A protein surface that mixes oily and charged side chains poses a chemical problem: a binder has to cover the nonpolar patches without cutting charged groups off from water and leaving them unpartnered. The target here, a putative intracellular protease/amidase from bacteria, presents such a surface to a 66-residue minibinder with three helices.

Target sequence: MIVTSKILIIVTNSDLFEKVGYRTGLWLSELVEFWDIAEEAGYKMDIASPSGGKTPLDPESLLITEMGDAIGLRGSLSRRYEDKGFMSRLDNTLKVSDADPAGYDAIYMTGGHGVMFDFPKSASLAELTAGFYEAGKIVSAACHGPCGLLEVKLSDGTYLINGKQITGFSWKEEKLANRDEAVPFNLEEELQKRGGRYSKAMMPFGSHVVEDGLLITAQNPKSTKNLGQAVIKKLKELKEIDSLPKEMFL

Starting binder: GTEEKLKETKKLMKKLRLGEATKEERKRIIELAEQLNEIDEKNPSDDPDMIIAVYAFSIAYDAKNN

Computed backbone of the complex, before any changes:
């Protein structure tokens, strides 16, 4: 029995709202908050992107990070942003086509609007994600990251999310973020079209995490810590099942 | 006043979205967000640019308390 202690994190390569020319990219807190929870639990992490190489940061995500620093906040987000070693990982992301589910216990798709322009178009990401799920490994996504699930088909030809409880960035949140005219599609609606049983928090930007077996999704950046905790809890449960003594079954 | 701060914030946020904001302009947005957040607590607004500024400040403040 080989125990893997690694999680694969997926980030965008896209820096542009193609329709309106606005800049976009990774929502940094969705990487950092997940990373810190997983690292504290003893997991190592690799970061991959559809094209490999550089991942841009969403300008509003960067502003929020800089705002925290300006008010004297020395939390995890500011500390990681100032850590050149950590941030350099975003210059050198692995290519998703080079990743193998056998090397990891879970996959986690981060958000930011950039993911809407590359995750659903990546056949390699869809194949990789199906590989994780069919190998009995956790598939997770936050915010806009669930758009990477839209084209994932299992070996029987069905959508992974068909009939699954799921969440993602809500259309009401998209309107409040003033991006409903800029995004290429309504994520909430597209998840439902593939048979996802979508739910959302009563209040926009409230924490909301949905777990359906191996599929764990989170609605927005506020939900990232709870998502990370749910993923780590599931990983520990899977390990405990695998470690039961054979003698107990006689 | 408040209206002029909202206009300046709106202009700077558009520059940010277009990738055109300088480091000094981002610092100015942070200053405006703090000022507008204080005003909004006393007299809440439904202006989208005020909401974005207040939300950004609230996120930074919540991270400080974690």
């Amino acid at each position: 029995m080989i125990v893997t202690s690694k999680i694969l994190i997926i980030v965008t390569n896209s820096d542009l709202f193609e329709k309106v020319g606005y800049r976009t990219g990774l929502w940094l807190s969705e990487l950092v908050e997940f990373w810190d929870i997983a690292e504290e639990a003893g997991y190592k992490m690799d970061i991959a992107s559809p094209s490999g190489g550089k991942t841009p940061l969403d300008p509003e995500s960067l502003l929020i990070t800089e705002m925290g620093d300006a008010i004297g906040l020395r939390g995890s987000l500011s500390r990681r942003y100032e850590d050149k070693g950590f941030m350099s990982r975003l210059d050198n992301t692995l290519k998703v086509s080079d990743a193998d589910p056998a090397g990891y216990d879970a996959i986690y798709m981060t958000g930011g609007h950039g993911v809407m322009f590359d995750f659903p178009k990546s056949a390699s990401l869809a194949e990789l994600t199906a590989g994780f799920y069919e190998a009995g490994k956790i598939v997770s996504a936050a915010c806009h990251g669930p758009c990477g699930l839209l084209e994932v088909k299992l070996s029987d030809g069905t959508y992974l999310i068909n009939g699954k409880q799921i969440t993602g960035f809500s259309w009401k949140e998209e309107k409040l973020a003033n991006r409903d005219e800029a995004v290429p599609f309504n994520l909430e609606e597209e998840l439902q079209k593939r048979g996802g049983r979508y739910s959302k928090a009563m209040m926009p930007f409230g924490s909301h995490v949905v777990e359906d077996g191996l599929l764990i999704t989170a609605q927005n950046p506020k939900s990232t810590k709870n998502l990370g905790q749910a993923v780590i809890k599931k990983l520990k449960e899977l390990k405990e099942i695998d470690s039961l003594p054979k003698e107990m079954f006689l | 006043g408040t209206e002029e701060k909202l206009k300046e914030t709106k202009k700077l946020m558009k520059k940010l979205r277009l990738g055109e904001a300088t480091k000094e302009e981002r610092k100015r947005i942070i200053e405006l967000a703090e000022q507008l957040n204080e005003i909004d607590e006393k007299n809440p607004s439904d202006d989208p640019d005020m909401i974005i500024a207040v939300y950004a400040f609230s996120i930074a403040y919540d991270a400080k308390n974690n």

All structures and binding effects described here are computed, and none is measured. Each step makes one or two substitutions in the running best, which at first is the starting binder.

Q: Would F57W and K64F, both in helix 3, hurt how this binder sticks to the target?

A: No, the prediction is for no real effect. W57 keeps the phenylalanine's contact with target M67 and also reaches I71. F64 lies against target L73, as the lysine does, and adds R74. The extra contacts bring no clear advantage, so the starting binder stays.

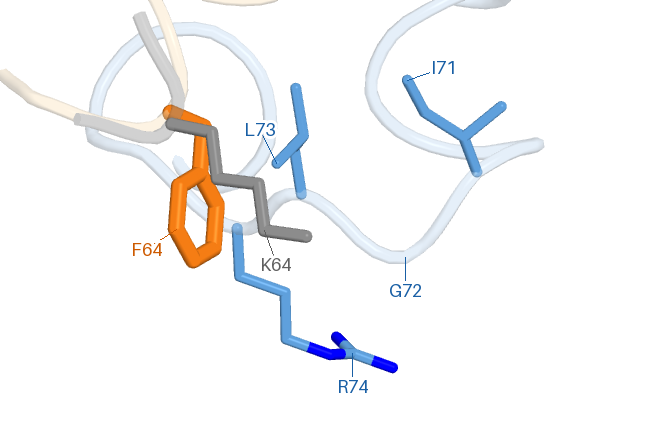
K64F beside target I71, L73 and R74, with the old side chain in gray, the new one in orange and target residues in blue. These views use one predicted model apiece and draw its polar contacts as dashes; a bond that most other predictions lack is treated as absent in the text.

Q: So if I introduce G19Y and K64R, does binding go down?

A: No, predicted binding holds steady. In the binder's loop, G19 only grazes target R23, whereas Y19 rests against R23 and P59 and hydrogen-bonds to the backbone of L57. R64 gives up the lysine's contact with target L73. Gain and loss may cancel, and neither substitution is kept.

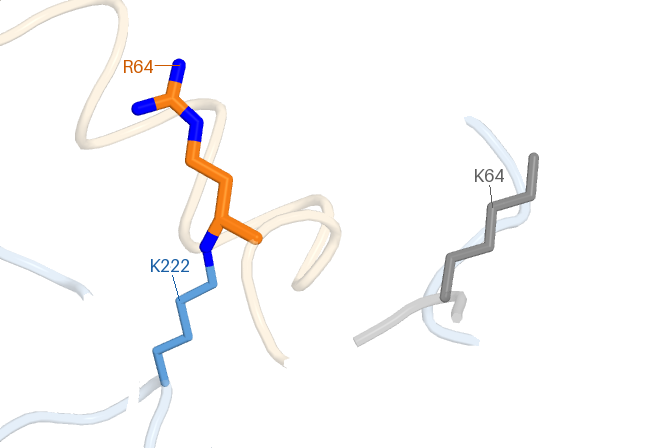
K64R and target K222, with the old binder overlaid on the new pose.

Q: What would you expect if L16W and Y55K were applied to the binder?

A: Expect weaker binding, likely. L16 in helix 1 sits against target P59, E60 and L63, and Y55 in helix 3 against target F205. The variant cannot be placed on the target reliably, so there are no new contacts to explain the result. The pair is dropped.

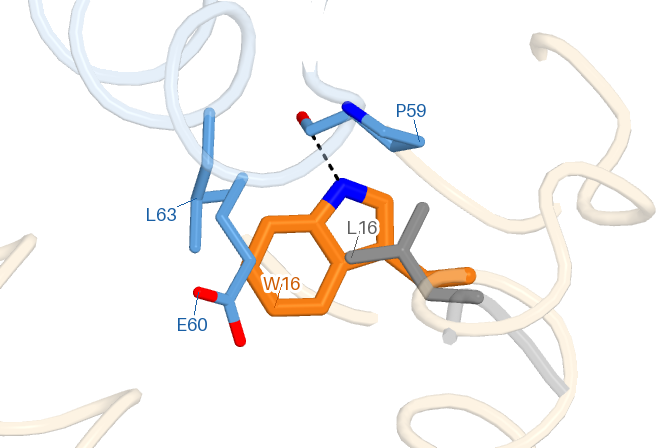
L16W with target P59, E60 and L63.

Q: Where does the I52Y variant land relative to the running best?

A: Far above it in predicted binding. I52 in helix 3 has no lasting contact with the target, but Y52 meets target L176, A177 and F205 and hydrogen-bonds to E60. Tyrosine probably suits this spot because its ring covers nonpolar surface while its hydroxyl partners the acid. This variant becomes the running best.

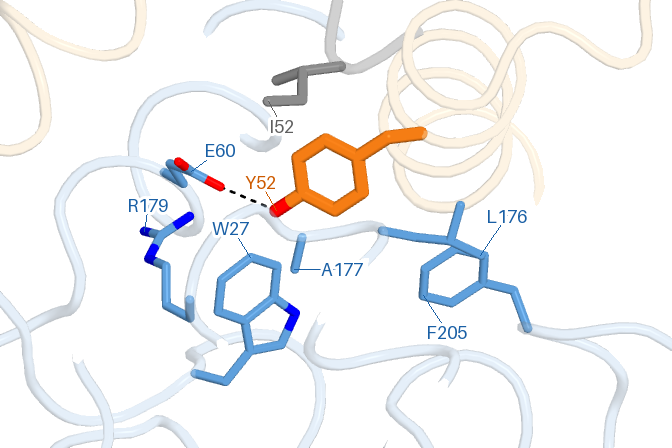
I52Y among target W27, E60, L176, A177, R179 and F205.

Q: Does Y55V strengthen binding to the target?

A: No, modelled binding gets weaker. Y55 spans target F205 and P221, while valine reaches only F205, and binder I51 loses its own contact with that residue. Valine's branching close to the backbone may fit this helical position poorly. Y55 stays.

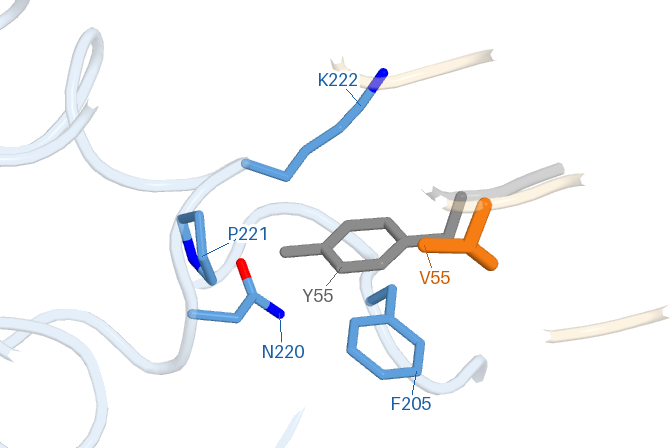
Y55V near target F205, P221 and K222.

Q: Would L18F, in helix 1, hurt the binder's hold on the target?

A: No, little change is expected. Leucine already lies against target Y22, and phenylalanine keeps that contact and adds G21. Meanwhile binder R17 loses its salt bridge to target E60, which may offset any benefit from the ring. The running best is unchanged.

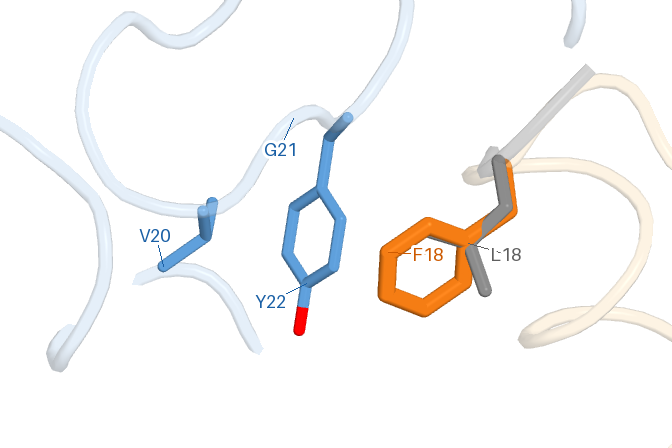
L18F beside target V20, G21 and Y22.

Q: If I introduce Y52L and Y55G, does binding go down?

A: Yes, it is predicted to drop sharply. L52 retains target F205 but loses L176, A177 and the hydrogen bond to E60. G55 has no side chain to lay on target F205 and P221, and glycine may also loosen the helix. The damage cannot be divided between them, and both tyrosines stay.

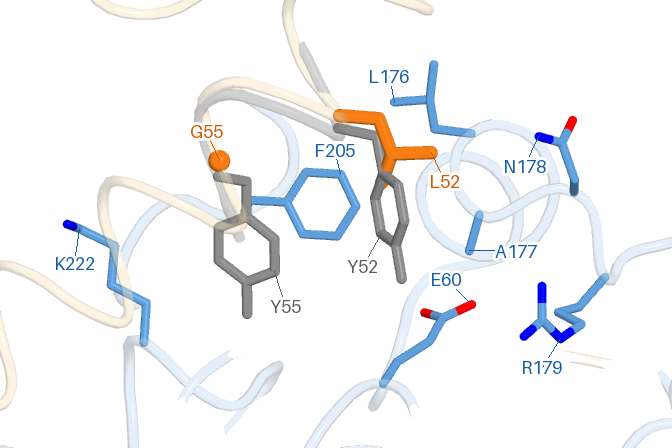
Y52L and Y55G with target E60, L176, A177, F205 and K222.

Q: What would you expect from R17Q together with Y52R?

A: Expect weaker binding, probably. Q17 keeps the backbone hydrogen bond to target R23 and removes a positive charge from beside R179, but forfeits the salt bridge to E60. R52 merely brushes target L176, A177 and N178, without the tyrosine's hydrogen bond. Target E60 thus loses both polar partners, a plausible cause, and the pair is discarded.

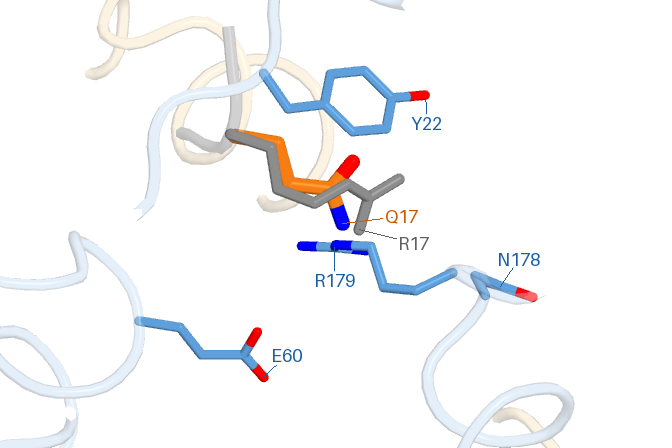
R17Q among target Y22, E60, N178 and R179.

Q: Where does R26Y, in helix 2, land relative to the running best?

A: Below it, as predicted binding goes. Y26 touches target L63 and E66 and hydrogen-bonds to the L63 backbone, replacing arginine's salt bridge to E66. Elsewhere, binder Y55 loses target P221 and binder F57 loses target M67, so the stiff ring may shift how the binder sits. R26 remains.

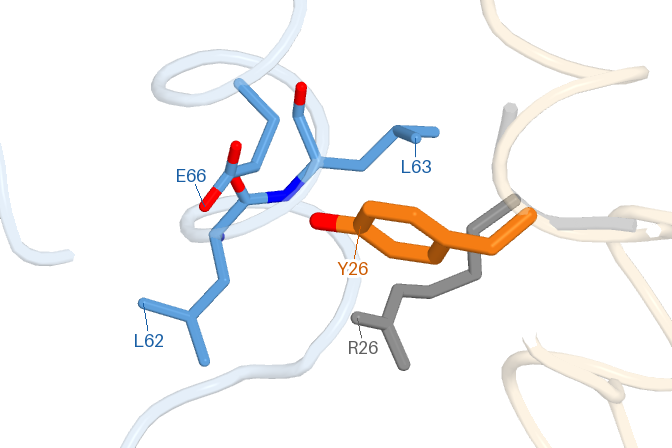
R26Y next to target L62, L63 and E66.

Q: Does Y55N strengthen binding?

A: No, computed binding stays about the same. Like valine, asparagine keeps target F205 and loses P221, so its own contacts do not explain why it fares better. One possible reason is that binder I51 stays against target F205 this time. A ring at position 55 appears dispensable, but without a gain Y55 is retained.

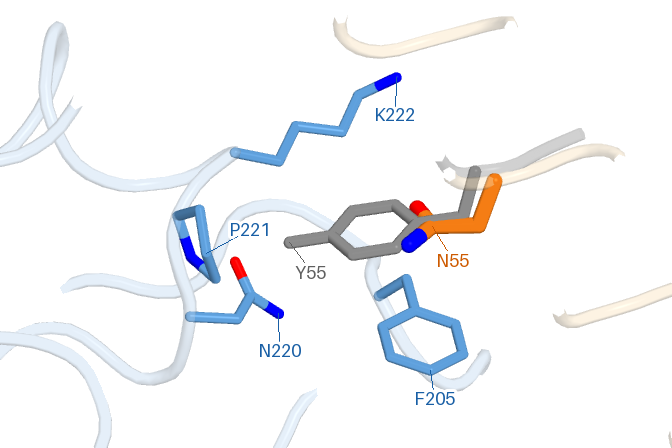
Y55N near target F205, N220, P221 and K222.

Q: Would R17W and A56L hurt how the binder sticks?

A: No, they are predicted to help a great deal. W17 keeps arginine's contacts with target Y22 and R179 and its backbone bond to R23. It also settles against target E60 and N178, with a hydrogen bond to E60 replacing the salt bridge. A neutral ring probably suits a site where arginine faces the like charge of target R179. L56 only skims target E60, I64 and M67, whereas alanine rests on I64. The contacts point to W17, though this step does not isolate it. Both substitutions enter the running best.

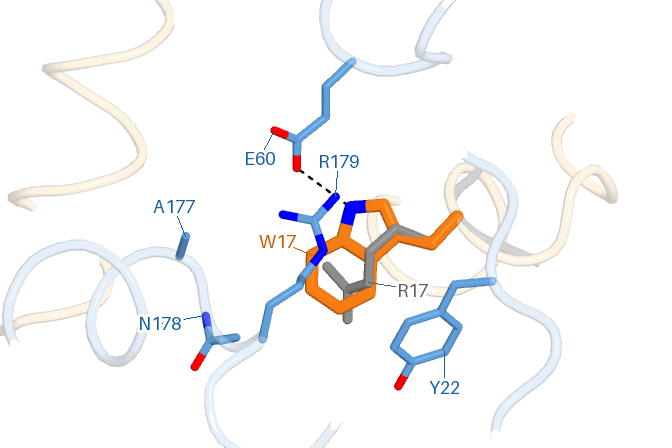
R17W among target Y22, E60, N178 and R179.

Q: So if I add A33I and K64A, does binding go down?

A: No, predicted binding goes up. I33 in helix 2 offers target M67 a larger nonpolar side chain than alanine does, and A64 still touches target L73 without lysine's charge. Binder L56 and A63 gain contacts with target I64 and L77 respectively, while binder F57 leaves target M67. A snugger nonpolar fit may be the reason, due to either substitution or both. The pair is carried forward.

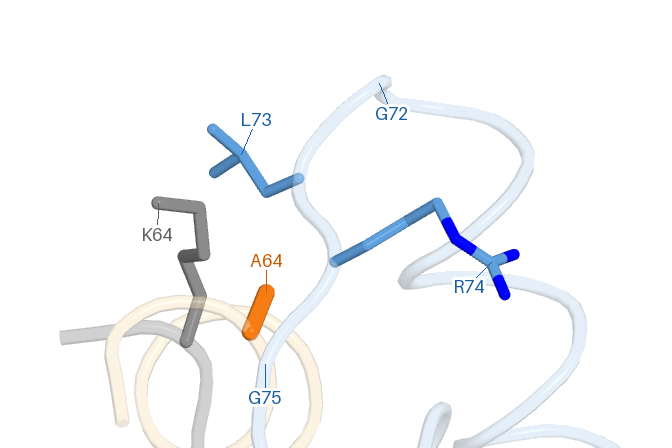
K64A beside target G72, L73, R74 and G75.

Q: What would you expect if E34I and A63V were applied?

A: Expect roughly unchanged binding. Binder position 34 touches target I71 before and after, and position 63 likewise keeps target L77. New contacts form near the binder's tail, including hydrogen bonds from N66 to target E33 and S76, without an evident payoff. Neither substitution is adopted.

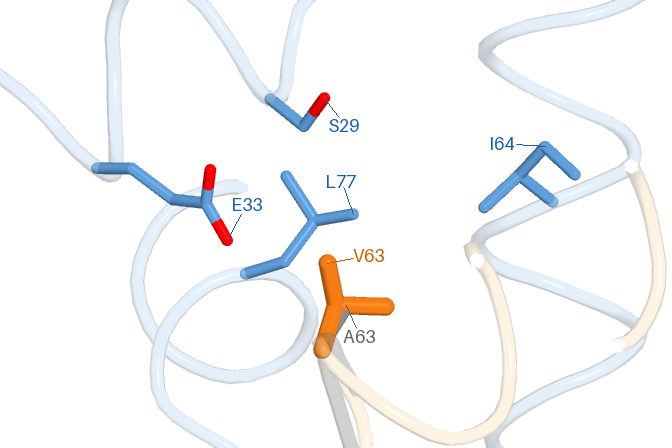
A63V with target S29, E33, I64 and L77.

Q: Where does a variant with N43H and Y55M land against the running best?

A: Below it in the prediction. Binder loop position 43 makes no stable contact with either side chain. M55 keeps target F205 but loses the tyrosine's contact with K222, and binder Y52 no longer packs against target E60 and F205. That makes Y55M the likelier cause, though it is not tested alone. Both are left behind.

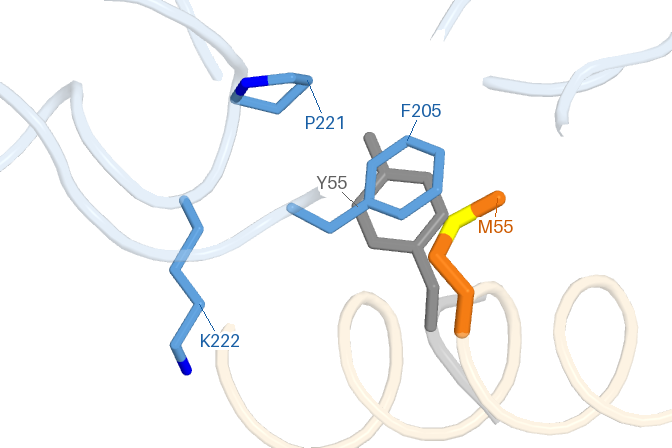
Y55M near target F205, P221 and K222.

Q: Do K14M and R26L strengthen binding?

A: No, modelled binding is about the same. M14 lies on target Y22 just as lysine does. L26 trades the salt bridge with target E66 for contact with L63, which binder I29 now touches too. Nonpolar packing may make up for the lost charge pair. The running best stands.

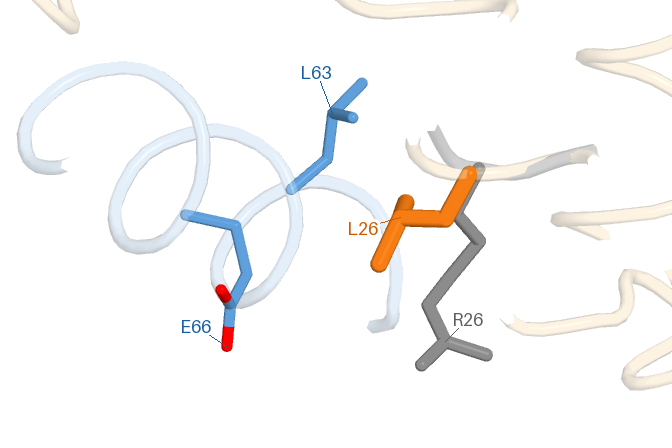
R26L beside target L63 and E66.

Q: Would L16F and A63G hurt the binder's grip?

A: No, they likely have no real effect, according to the prediction. F16 covers the same target residues as leucine: P59, E60 and L63. G63 lets go of target L77. Other changes run both ways, as binder Y52 gains a hydrogen bond to target R179 and binder W17 loses its packing against target E60. The pair is not kept.

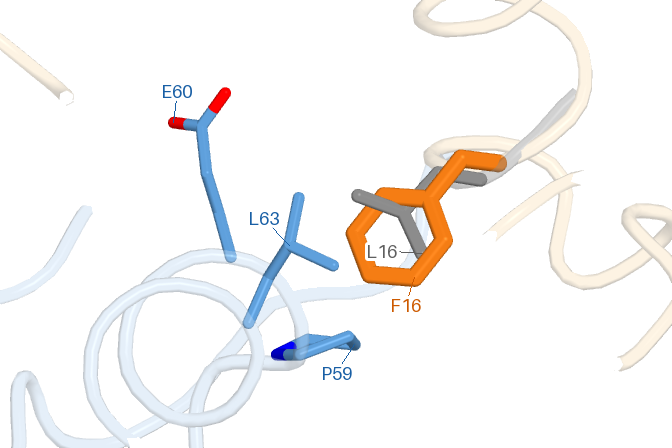
L16F with target P59, E60 and L63.

Q: If I introduce L18F with E34D, does binding go down?

A: No, it is expected to hold steady. F18 again adds target G21 to the contact with Y22, while the shorter D34 scarcely reaches target I71. Since L18F alone is neutral in an earlier step, the contact from binder E34 probably matters little. The running best stays as it is.

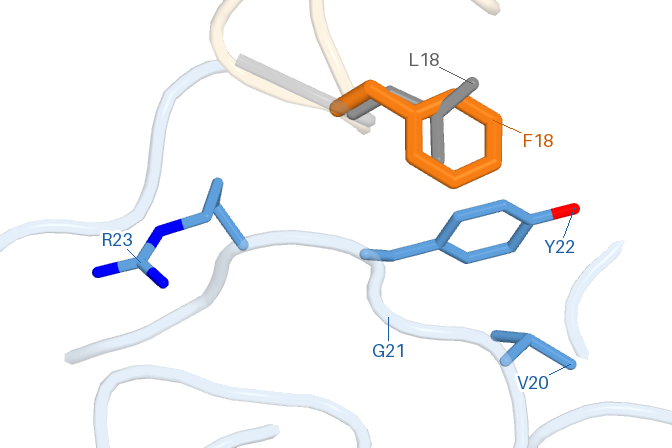
L18F beside target V20, G21, Y22 and R23.

Q: What would you expect from M13V together with Y52F?

A: Expect weaker binding, likely. V13 in helix 1 keeps only a trace of methionine's contact with target E60. F52 still touches target E60 and A177, but lacks the hydroxyl for the hydrogen bond and loses L176 and F205. The hydroxyl may help position the ring, although M13V could share the blame. Neither is kept.

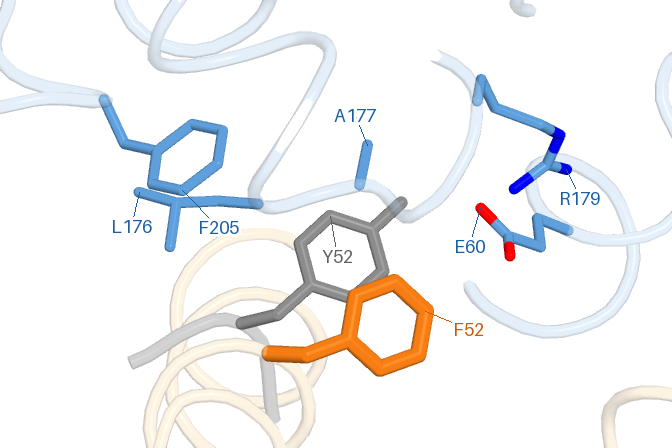
Y52F among target E60, L176, A177, R179 and F205.

The best design overall carries R17W, A33I, I52Y, A56L and K64A. Its predicted binding is far better than the starting binder's, and its interface is modelled with confidence.

Final binder: GTEEKLKETKKLMKKLWLGEATKEERKRIIELIEQLNEIDEKNPSDDPDMIYAVYLFSIAYDAANN

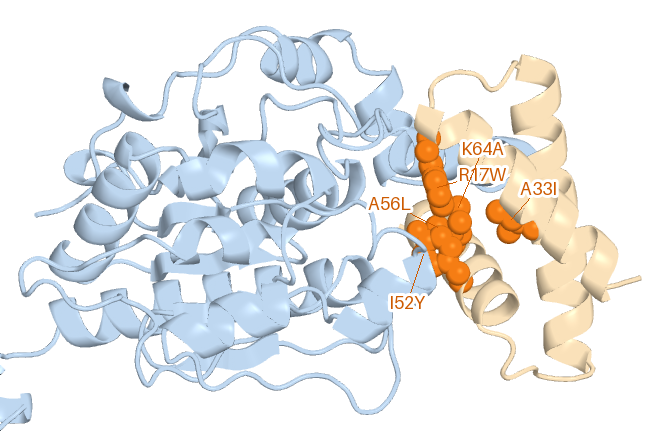
The final complex, with the target in pale blue, the binder in pale orange and the side chains that differ from the start as orange spheres.

Against this target, the predictions favor aromatic side chains that can also donate a hydrogen bond to target E60. The clearest case is tyrosine at binder position 52, which covers target L176, A177 and F205. Tryptophan at 17, favored together with leucine at 56, partners the same acid while lying against target Y22, N178 and R179.

Around these, the predictions favor nonpolar contact with target L63, I64 and M67, supplied by binder L16, I30, I33, L56, I59 and A60, with I33 favored alongside a small alanine at 64. Binder Y55 covers target F205 and K222, though asparagine is tolerated there. Binder R26 and D62 pair with target E66 and K222, and the first of these salt bridges appears replaceable.

The predictions argue against valine at 55, tyrosine at 26 and replacing Y52, since every paired substitution that removes it fares worse. Lysine, glycine or methionine at 55 and tryptophan at 16 also deserve caution, although each is tested only in a pair. Extra bulk at binder positions 18, 19, 57, 63 and 64 brings no predicted gain in the variants tried.